# A nanobody against a helix-turn-helix transcriptional regulator

The target is a helix-turn-helix transcriptional regulator from Bacillota, possibly a single domain of it.

Target sequence: MSVSYKDLGIKIKNSRKEKNITTKTFAKLLNISVGQLSNIENGNYDVFKLELLYKISDLLDIPLEELLELNINYLKSFLDTTANNSKAQSNYITKLTNTLVISFLAVISNYNYDKNKAEVICNHLIKELNFVKKIHKD

Starting nanobody, numbered sequentially along the chain: QVQLVESGGGLVQAGGSLRLSCAASGFTVSSYNMYWYRQAPGKEREWVAAIIKWDGSTEYADSVKGRFTISRDNAKNTVYLQMNSLKPEDTAVYYCYVIKGRGYWGQGTQVTVSA

A model of the two together, with the target as the first chain:
């Protein structure tokens, strides 16, 4: 299931209600207006800041990757076909991979999603992963 | 298992002070946002105060701001609510609350403020 602003808003609202936080209280804890929170929860949101998502994730005690419903099961399925078949290991790998994706997006947001800088950052991360792979074999 | 045990409630005259304690077990209070709620007779339970784990910042309902202070003692794994300048409308059962996957409530402690 892909995340849209409407689906994200509904999830935030439902999770907030389940955890006994009123709209007024949640807005105060997020340091935003009730009107802004209402817009977020109804999917009427033009700009969504990652810092606000982290605060929402923290206040609701929902991992950010779960809140955003980042679904990399397709990629996990490719990785699991040969060596790693445990459901518990598959779940942890999915969680770690989602965390990496979110972290990458957080970094490139600091550069206003500039394509050239995002590519440099991405290539650097890939080089670090390849370096770690070489050390393990040696 | 998560447990929250409130204490320190009682009868106090208007203008007085009380300090509520919430002893936590099953988790570390510094690792979670901690909350105080209250429920007056015939009313819905309402939020009173929060202490935020990541920076220790505090937030209060407008009705208690400037009079109540939430704090924590990590060594004792305990959260406090210092209540000053108490008013009769502060009369309620006070609850400690934590969200750890789901919400967990304490048993509550009665605060009664006489005119």
């Amino acid at each position: 299931m892909s995340v849209s602003y409407k689906d994200l808003g509904i999830k935030i609202k439902n999770s907030r209600k389940e955890k006994n936080i009123t709209t007024k209280t949640f807005a105060k804890l997020l340091n935003i207006s009730v009107g802004q929170l209402s817009n977020i929860e109804n999917g009427n949101y033009d700009v969504f800041k990652l810092e606000l998502l982290y605060k929402i994730s923290d206040l609701l005690d929902i991992p950010l990757e779960e809140l955003l419903e980042l679904n990399i099961n397709y990629l996990k399925s490719f990785l699991d076909t040969t060596a790693n078949n445990s459901k518990a290991q598959s779940n942890y790998i999915t969680k770690l991979t989602n965390t990496l994706v979110i972290s990458f997006l957080a970094v490139i947001s600091n550069y206003n999603y500039d394509k050239n800088k995002a590519e440099v950052i991405c290539n650097h991360l890939i080089k670090e992963l390849n370096f770690v792979k070489k050390i393990h074999k040696d | 298992q998560v447990q929250l045990v409130e204490s320190g409630g009682g009868l106090v005259q208007a203008g007085g002070s009380l300090r509520l304690s919430c002893a936590a077990s099953g988790f570390t209070v510094s690792s979670y946002n901690m909350y105080w709620y209250r429920q007056a007779p015939g009313k819905e339970r309402e939020w009173v105060a929060a202490i935020i784990k990541w920076d220790g910042s505090t937030e209060y309902a407008d009705s208690v701001k400037g009079r109540f202070t939430i704090s924590r003692d990590n060594a004792k794994n305990t959260v406090y609510l210092q209540m000053n300048s108490l008013k009769p409308e502060d009369t309620a059962v006070y609850y400690c609350y934590v969200i750890k996957g789901r919400g967990y409530w304490g048993q509550g402690t009665q605060v009664t403020v006489s005119a």

All structures and binding effects described here were computed, and none was measured.

## 1. Y97N

In the starting nanobody, Y97 of CDR3 hydrogen-bonded to the target's N20 and to the backbone of its K19. The short version for Y97N: likely much worse binding. The variant could not be placed reliably on the target. Asparagine can form hydrogen bonds too, but it is far shorter than tyrosine and probably could not reach the same partners.

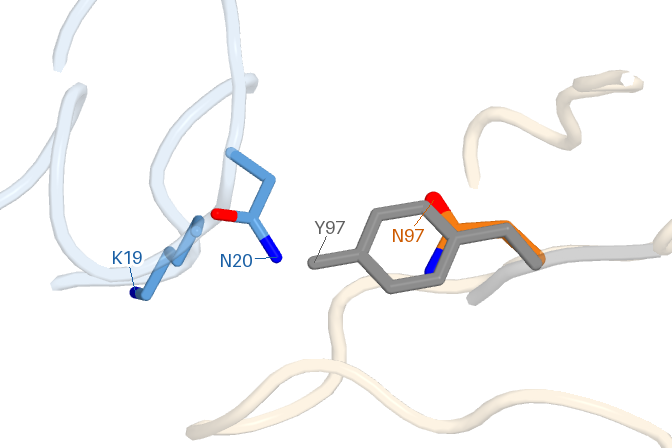
Y97N beside target residues K19 and N20, with the old side chain in gray, the new one in orange and the target's residues in blue. The close-ups each come from a single predicted structure, whose polar contacts are dashed; some don't hold up in repeat predictions, and the text doesn't count them.

## 2. Y32H/E59D/Y97W

Binder Y32, in CDR1, grazed the target's D61, while E59, in CDR2, rested against its L29. Y97 made the hydrogen bonds just described. Taken together, these mutations appeared to strongly disfavor predicted binding. No dependable binding mode emerged. Losing the Y97 hydroxyl is a plausible cause, but the three changes could not be separated.

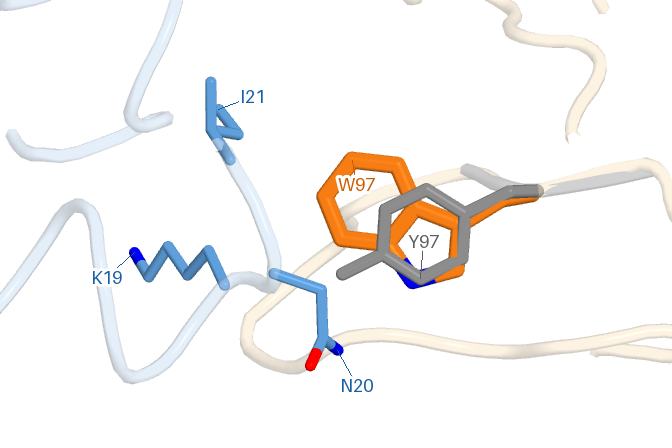
Y97W near target K19, N20 and I21, with the variant laid onto the parent's pose.

## 3. I99L

I99, in CDR3, nestled against the target's K19 and I21. Judged against the parent sequence, the I99L variant's predicted hold on the target was far looser. Its position on the target was uncertain. Leucine is as large and about as hydrophobic as isoleucine but branches one carbon farther out, which suggests that exact shape matters here.

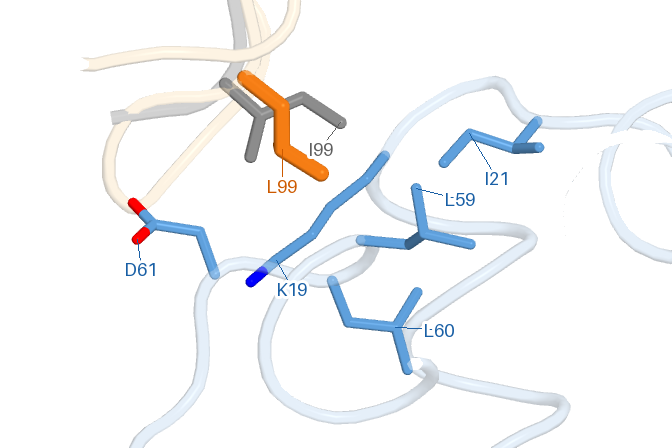
I99L among target K19, I21, L59, L60 and D61.

## 4. Y32V

The CDR1 residue Y32 lay just within reach of the target's D61. Relative to the parent sequence, Y32V was likely detrimental to binding. Valine made no consistent contact with the target. A short, nonpolar side chain offers little to an aspartate, although so faint an original contact does not fully explain the loss.

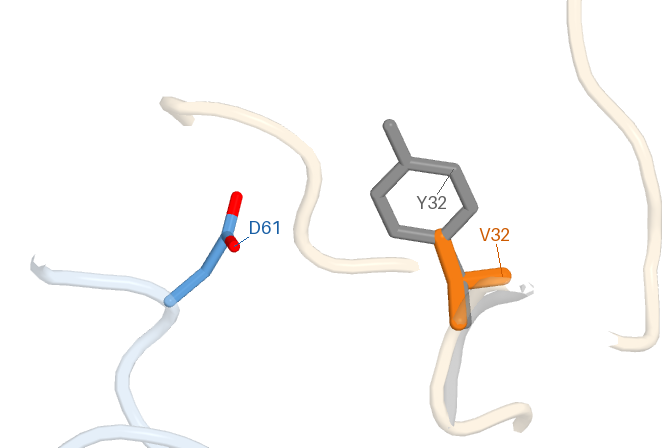
Y32V and target D61.

## 5. K53T

K53, in CDR2, formed a salt bridge with the target's D58. For K53T, the prediction was much worse binding. The model found no trustworthy arrangement of the complex. Threonine cannot form a salt bridge, but it is also short and branched next to the backbone, so the result did not establish that a positive charge was required.

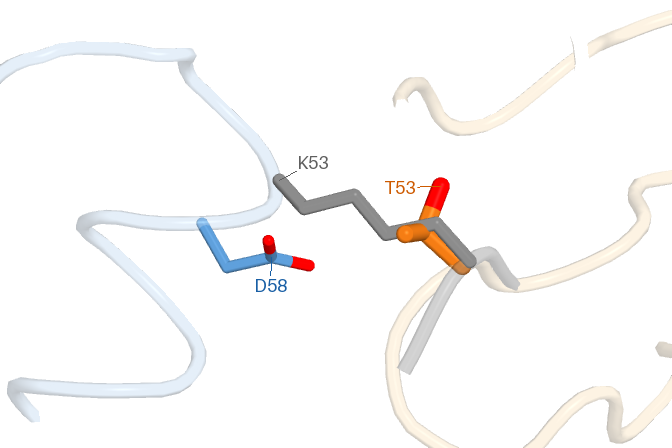
K53T near target D58, with the variant laid onto the parent's pose.

## 6. N33T

N33, in CDR1, hydrogen-bonded to the target's D58. Taken on its own, N33T appeared to favor predicted binding, and the variant became the parent sequence.

T33 gave up the hydrogen bond and settled against the target's L59. Elsewhere, binder Y35 and I52 gained contact with target L29, and binder W54 with target L59. Threonine's methyl group probably suited this leucine-rich surface better than an amide did, letting its neighbors close in. Burying nonpolar surface can be worth more than a hydrogen bond that competes with water.

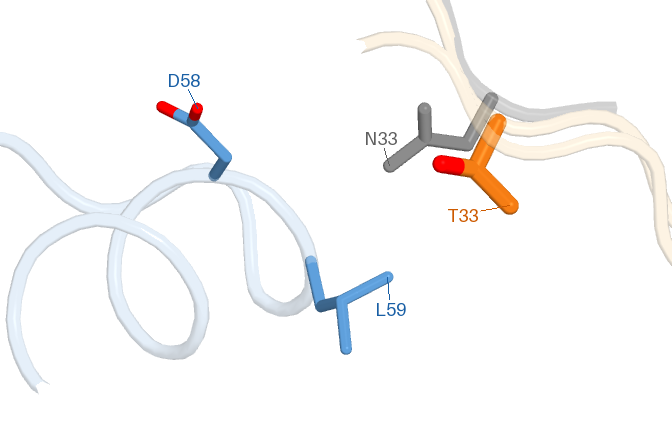
N33T beside target D58 and L59.

## 7. A50L/G101S

A50, in CDR2, brushed the target's L29, and the backbone of G101, in CDR3, hydrogen-bonded to its K19 and D61. Compared with the parent sequence, the A50L/G101S variant's modelled grip was far looser. It had no well-defined pose. Both mutations added bulk, so leucine may have crowded the interface, or serine may have disturbed a backbone shape that glycine allowed.

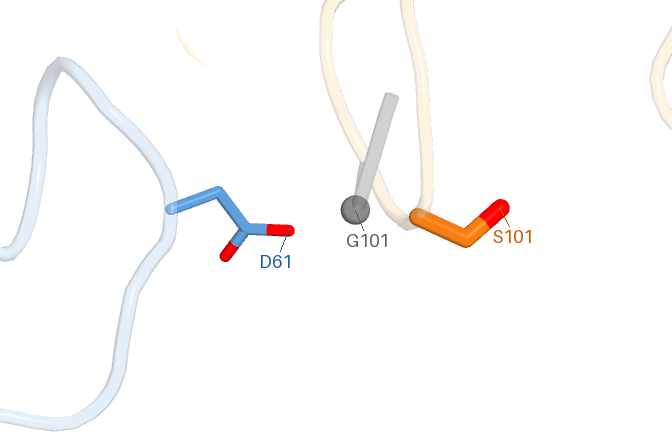
G101S near target D61, with the variant laid onto the parent's pose.

## 8. Y32N/E59L/Y97E

This variant replaced binder Y32, at the fringe of target D61; E59, against target L29; and Y97, bonded to target K19 and N20. The combination was likely very detrimental to binding relative to the parent sequence. No reliable complex was obtained. Glutamate lacks tyrosine's reach and normally cannot donate a hydrogen bond, so Y97E was a suspect, though the other mutations may have contributed.

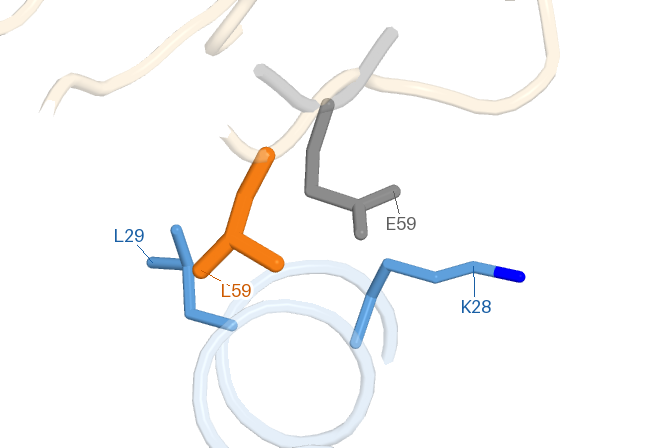
E59L beside target K28 and L29.

## 9. K53Y/Y97W/I99M

Binder K53 lay along the target's D58 and formed a salt bridge with it. In CDR3, Y97 bonded to target K19 and N20, and I99 leaned on target K19 and I21. In short, K53Y/Y97W/I99M likely meant much worse binding. The pose was again uncertain. Each position had already proved sensitive to a single mutation, so any of the three could have been responsible.

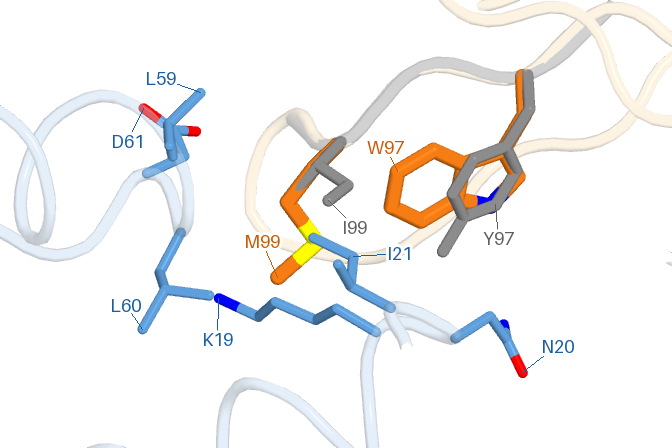
I99M and Y97W near target K19, N20, I21, L59, L60 and D61, with the variant laid onto the parent's pose.

## 10. Y35M/K100H

Y35, in CDR1, sat against the target's L29, while K100, in CDR3, only skimmed its D61. As a pair, Y35M/K100H appeared to be roughly neutral for predicted binding, and the parent sequence was kept.

M35 lightly touched target I21 and L29, and H100 remained marginal to target D61. Flexible, nonpolar methionine may have been an adequate substitute for the ring, and position 100 had little contact to lose.

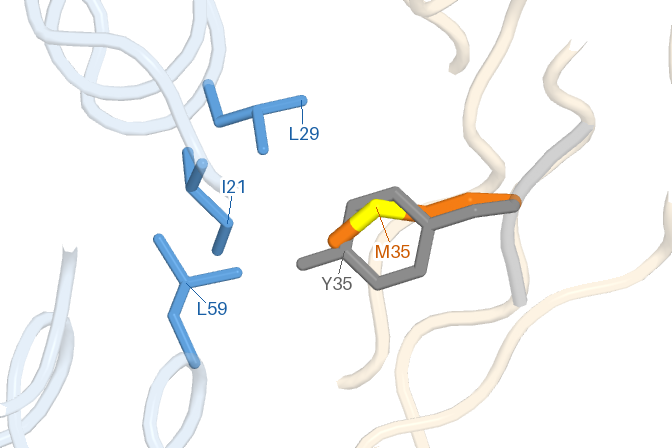
Y35M near target I21, L29 and L59.

## 11. K53R/W54R

In CDR2, K53 paired with the target's D58, and W54 lay across its K55, D58 and L59. Against the parent sequence, the K53R/W54R variant's predicted hold was looser.

R53 formed salt bridges with target D58 and D61, and R54 with target E51 and D58. Binder Y32 moved against target D61, while T33 and Y35 hydrogen-bonded to the backbone of target D58 and L59, respectively. However, binder positions 33 and 54 lost their packing against target L59, as did Y35 and I52 against target L29. The new polar contacts apparently did not repay that loss, perhaps because charged groups are costly to strip of water.

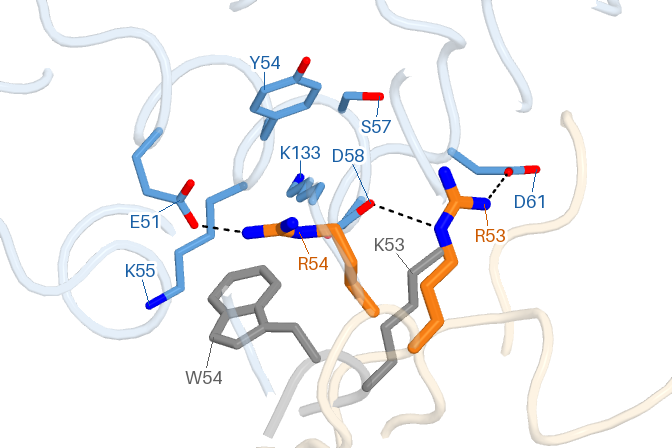
W54R and K53R with target residues E51, Y54, K55, S57, D58, D61 and K133.

## 12. Y35W/Y97F

Binder Y35 contacted the target's L29, and Y97 hydrogen-bonded to its K19 and N20. Y35W/Y97F was likely highly detrimental to binding compared with the parent sequence.

W35 spread across target I21, L29 and L59, and framework W47 gained contact with target L29 as binder I52 lost it. F97 merely grazed target K19. Phenylalanine is tyrosine without the hydroxyl, so the missing hydrogen bonds were a probable cause, consistent with the other replacements at position 97. Crowding by W35 could not be excluded.

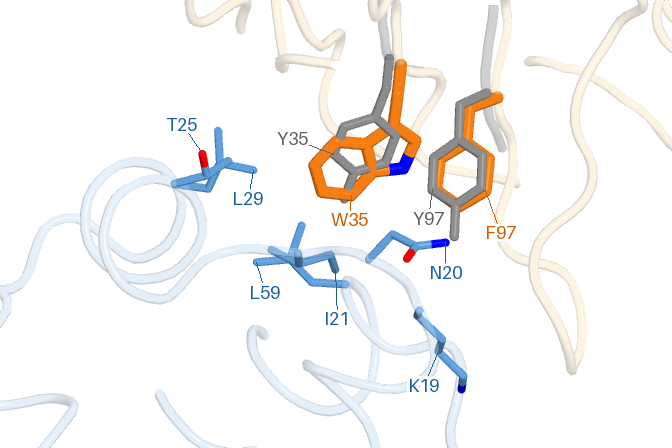
Y35W and Y97F among target K19, N20, I21, T25, L29 and L59.

## 13. Y32R/E59P

Binder Y32 still had only a glancing contact with the target's D61, and E59 rested on its L29. The short version for Y32R/E59P: likely better binding. This variant became the parent sequence, carrying N33T forward.

R32 formed a salt bridge with target D61, while P59 lightly touched target K28 and L29. Arginine probably supplied the reach and charge to engage the aspartate, and proline may have helped by removing a charge beside a leucine or stiffening the backbone. Neither mutation was tested alone.

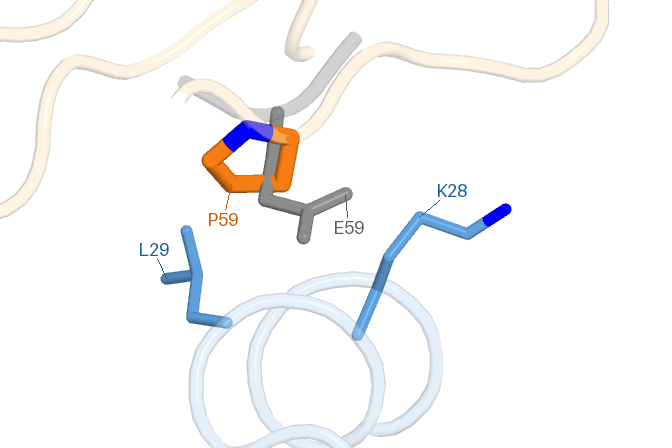
E59P beside target K28 and L29.

## 14. W54A

The ring of binder W54 covered the target's K55, D58 and L59. By itself, W54A appeared to disfavor binding in the model. A54 retained only a faint contact with target D58, and binder T33 lost its contact with target L59. A broad side chain here probably both buries target surface and helps keep neighboring residues seated.

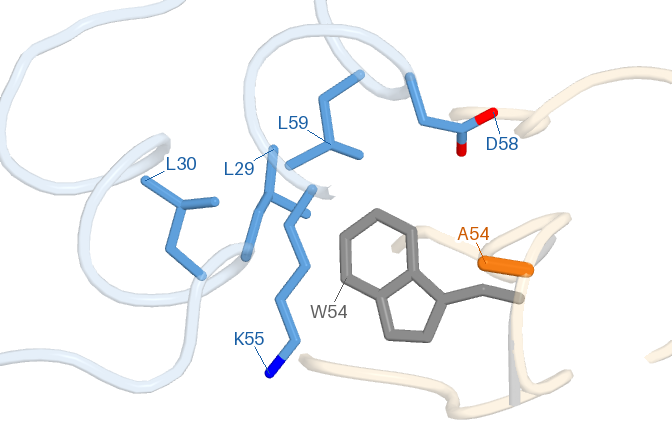
W54A near target L29, L30, K55, D58 and L59.

## 15. K53R/I99D

Binder K53 formed its salt bridge with the target's D58, and I99 pressed against its K19. Judged against the parent sequence, the K53R/I99D variant's computed hold was much looser.

R53 preserved the salt bridge. D99 stayed against target K19 and formed a salt bridge with it, but also came close to the like charge of target D61. Framework Y37 lost its hydrogen bond to the backbone of target N20, and binder Y97 lost its bonds to target K19 and N20. Although not tested alone, I99D was the likelier cause, since charge repulsion and altered shape could have displaced this part of the interface.

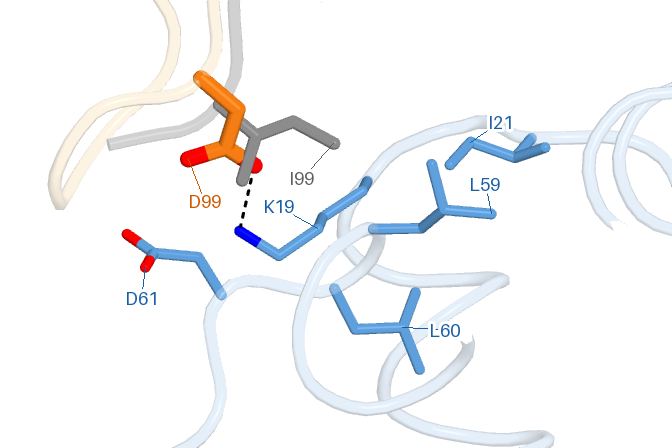
I99D among target K19, I21, L59, L60 and D61.

## 16. V29F/K53S/W54Y

Binder V29, in CDR1, had no persistent target contact. K53 paired with the target's D58, and W54 covered its K55, D58 and L59. Relative to the parent sequence, V29F/K53S/W54Y was likely beneficial for binding, and all three mutations were kept.

F29 also stayed clear of the target, S53 hydrogen-bonded to target D58, and Y54 covered the same residues as tryptophan had. Binder R32 now lay against target D61 and hydrogen-bonded to the backbone of target D58. Smaller residues at 53 and 54 may have made room for it, though no mutation could be credited individually. The contacts did not explain why serine was tolerated here when threonine had fared so poorly in an earlier parent.

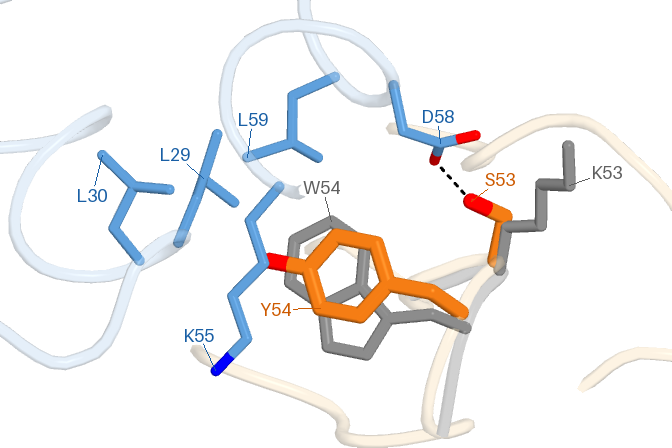
W54Y and K53S near target L29, L30, K55, D58 and L59.

## The final design and what this target wants

The best design was the last variant, which carried V29F/Y32R/N33T/K53S/W54Y/E59P. It had a confidently modelled interface and was predicted to bind far better than the starting nanobody.

Final sequence: QVQLVESGGGLVQAGGSLRLSCAASGFTFSSRTMYWYRQAPGKEREWVAAIISYDGSTPYADSVKGRFTISRDNAKNTVYLQMNSLKPEDTAVYYCYVIKGRGYWGQGTQVTVSA

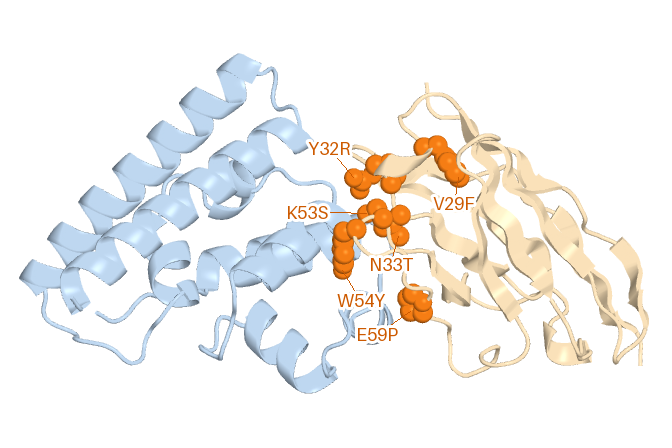
The final complex, with the target in pale blue, the binder in pale orange and side chains that differ from the start as orange spheres.

At the target's K19, N20 and I21, the predictions favor keeping the original binder residues: Y97 for its reach and hydroxyl, and I99 for its nonpolar shape. Framework Y37 and W105 also engaged target N20, while the backbone of binder G101 bonded to target D61.

Over the target's helical L29 and L59, they favor close nonpolar contact. Binder T33 and an aromatic residue at 54 covered target L59, while binder Y35, W47, I52 and P59 met target L29. W47 also reached target T25 and K28.

Around that patch, they favor well-placed polar partners: binder R32 for target D58 and D61, serine or lysine at binder position 53 for target D58, and framework D62 for target K28.

The predictions argue against replacing binder Y97 or I99, putting valine at 32 or threonine at 53, cutting 54 down to alanine, placing a negative charge near target D61, and adding salt bridges at the expense of contact with the target's leucines.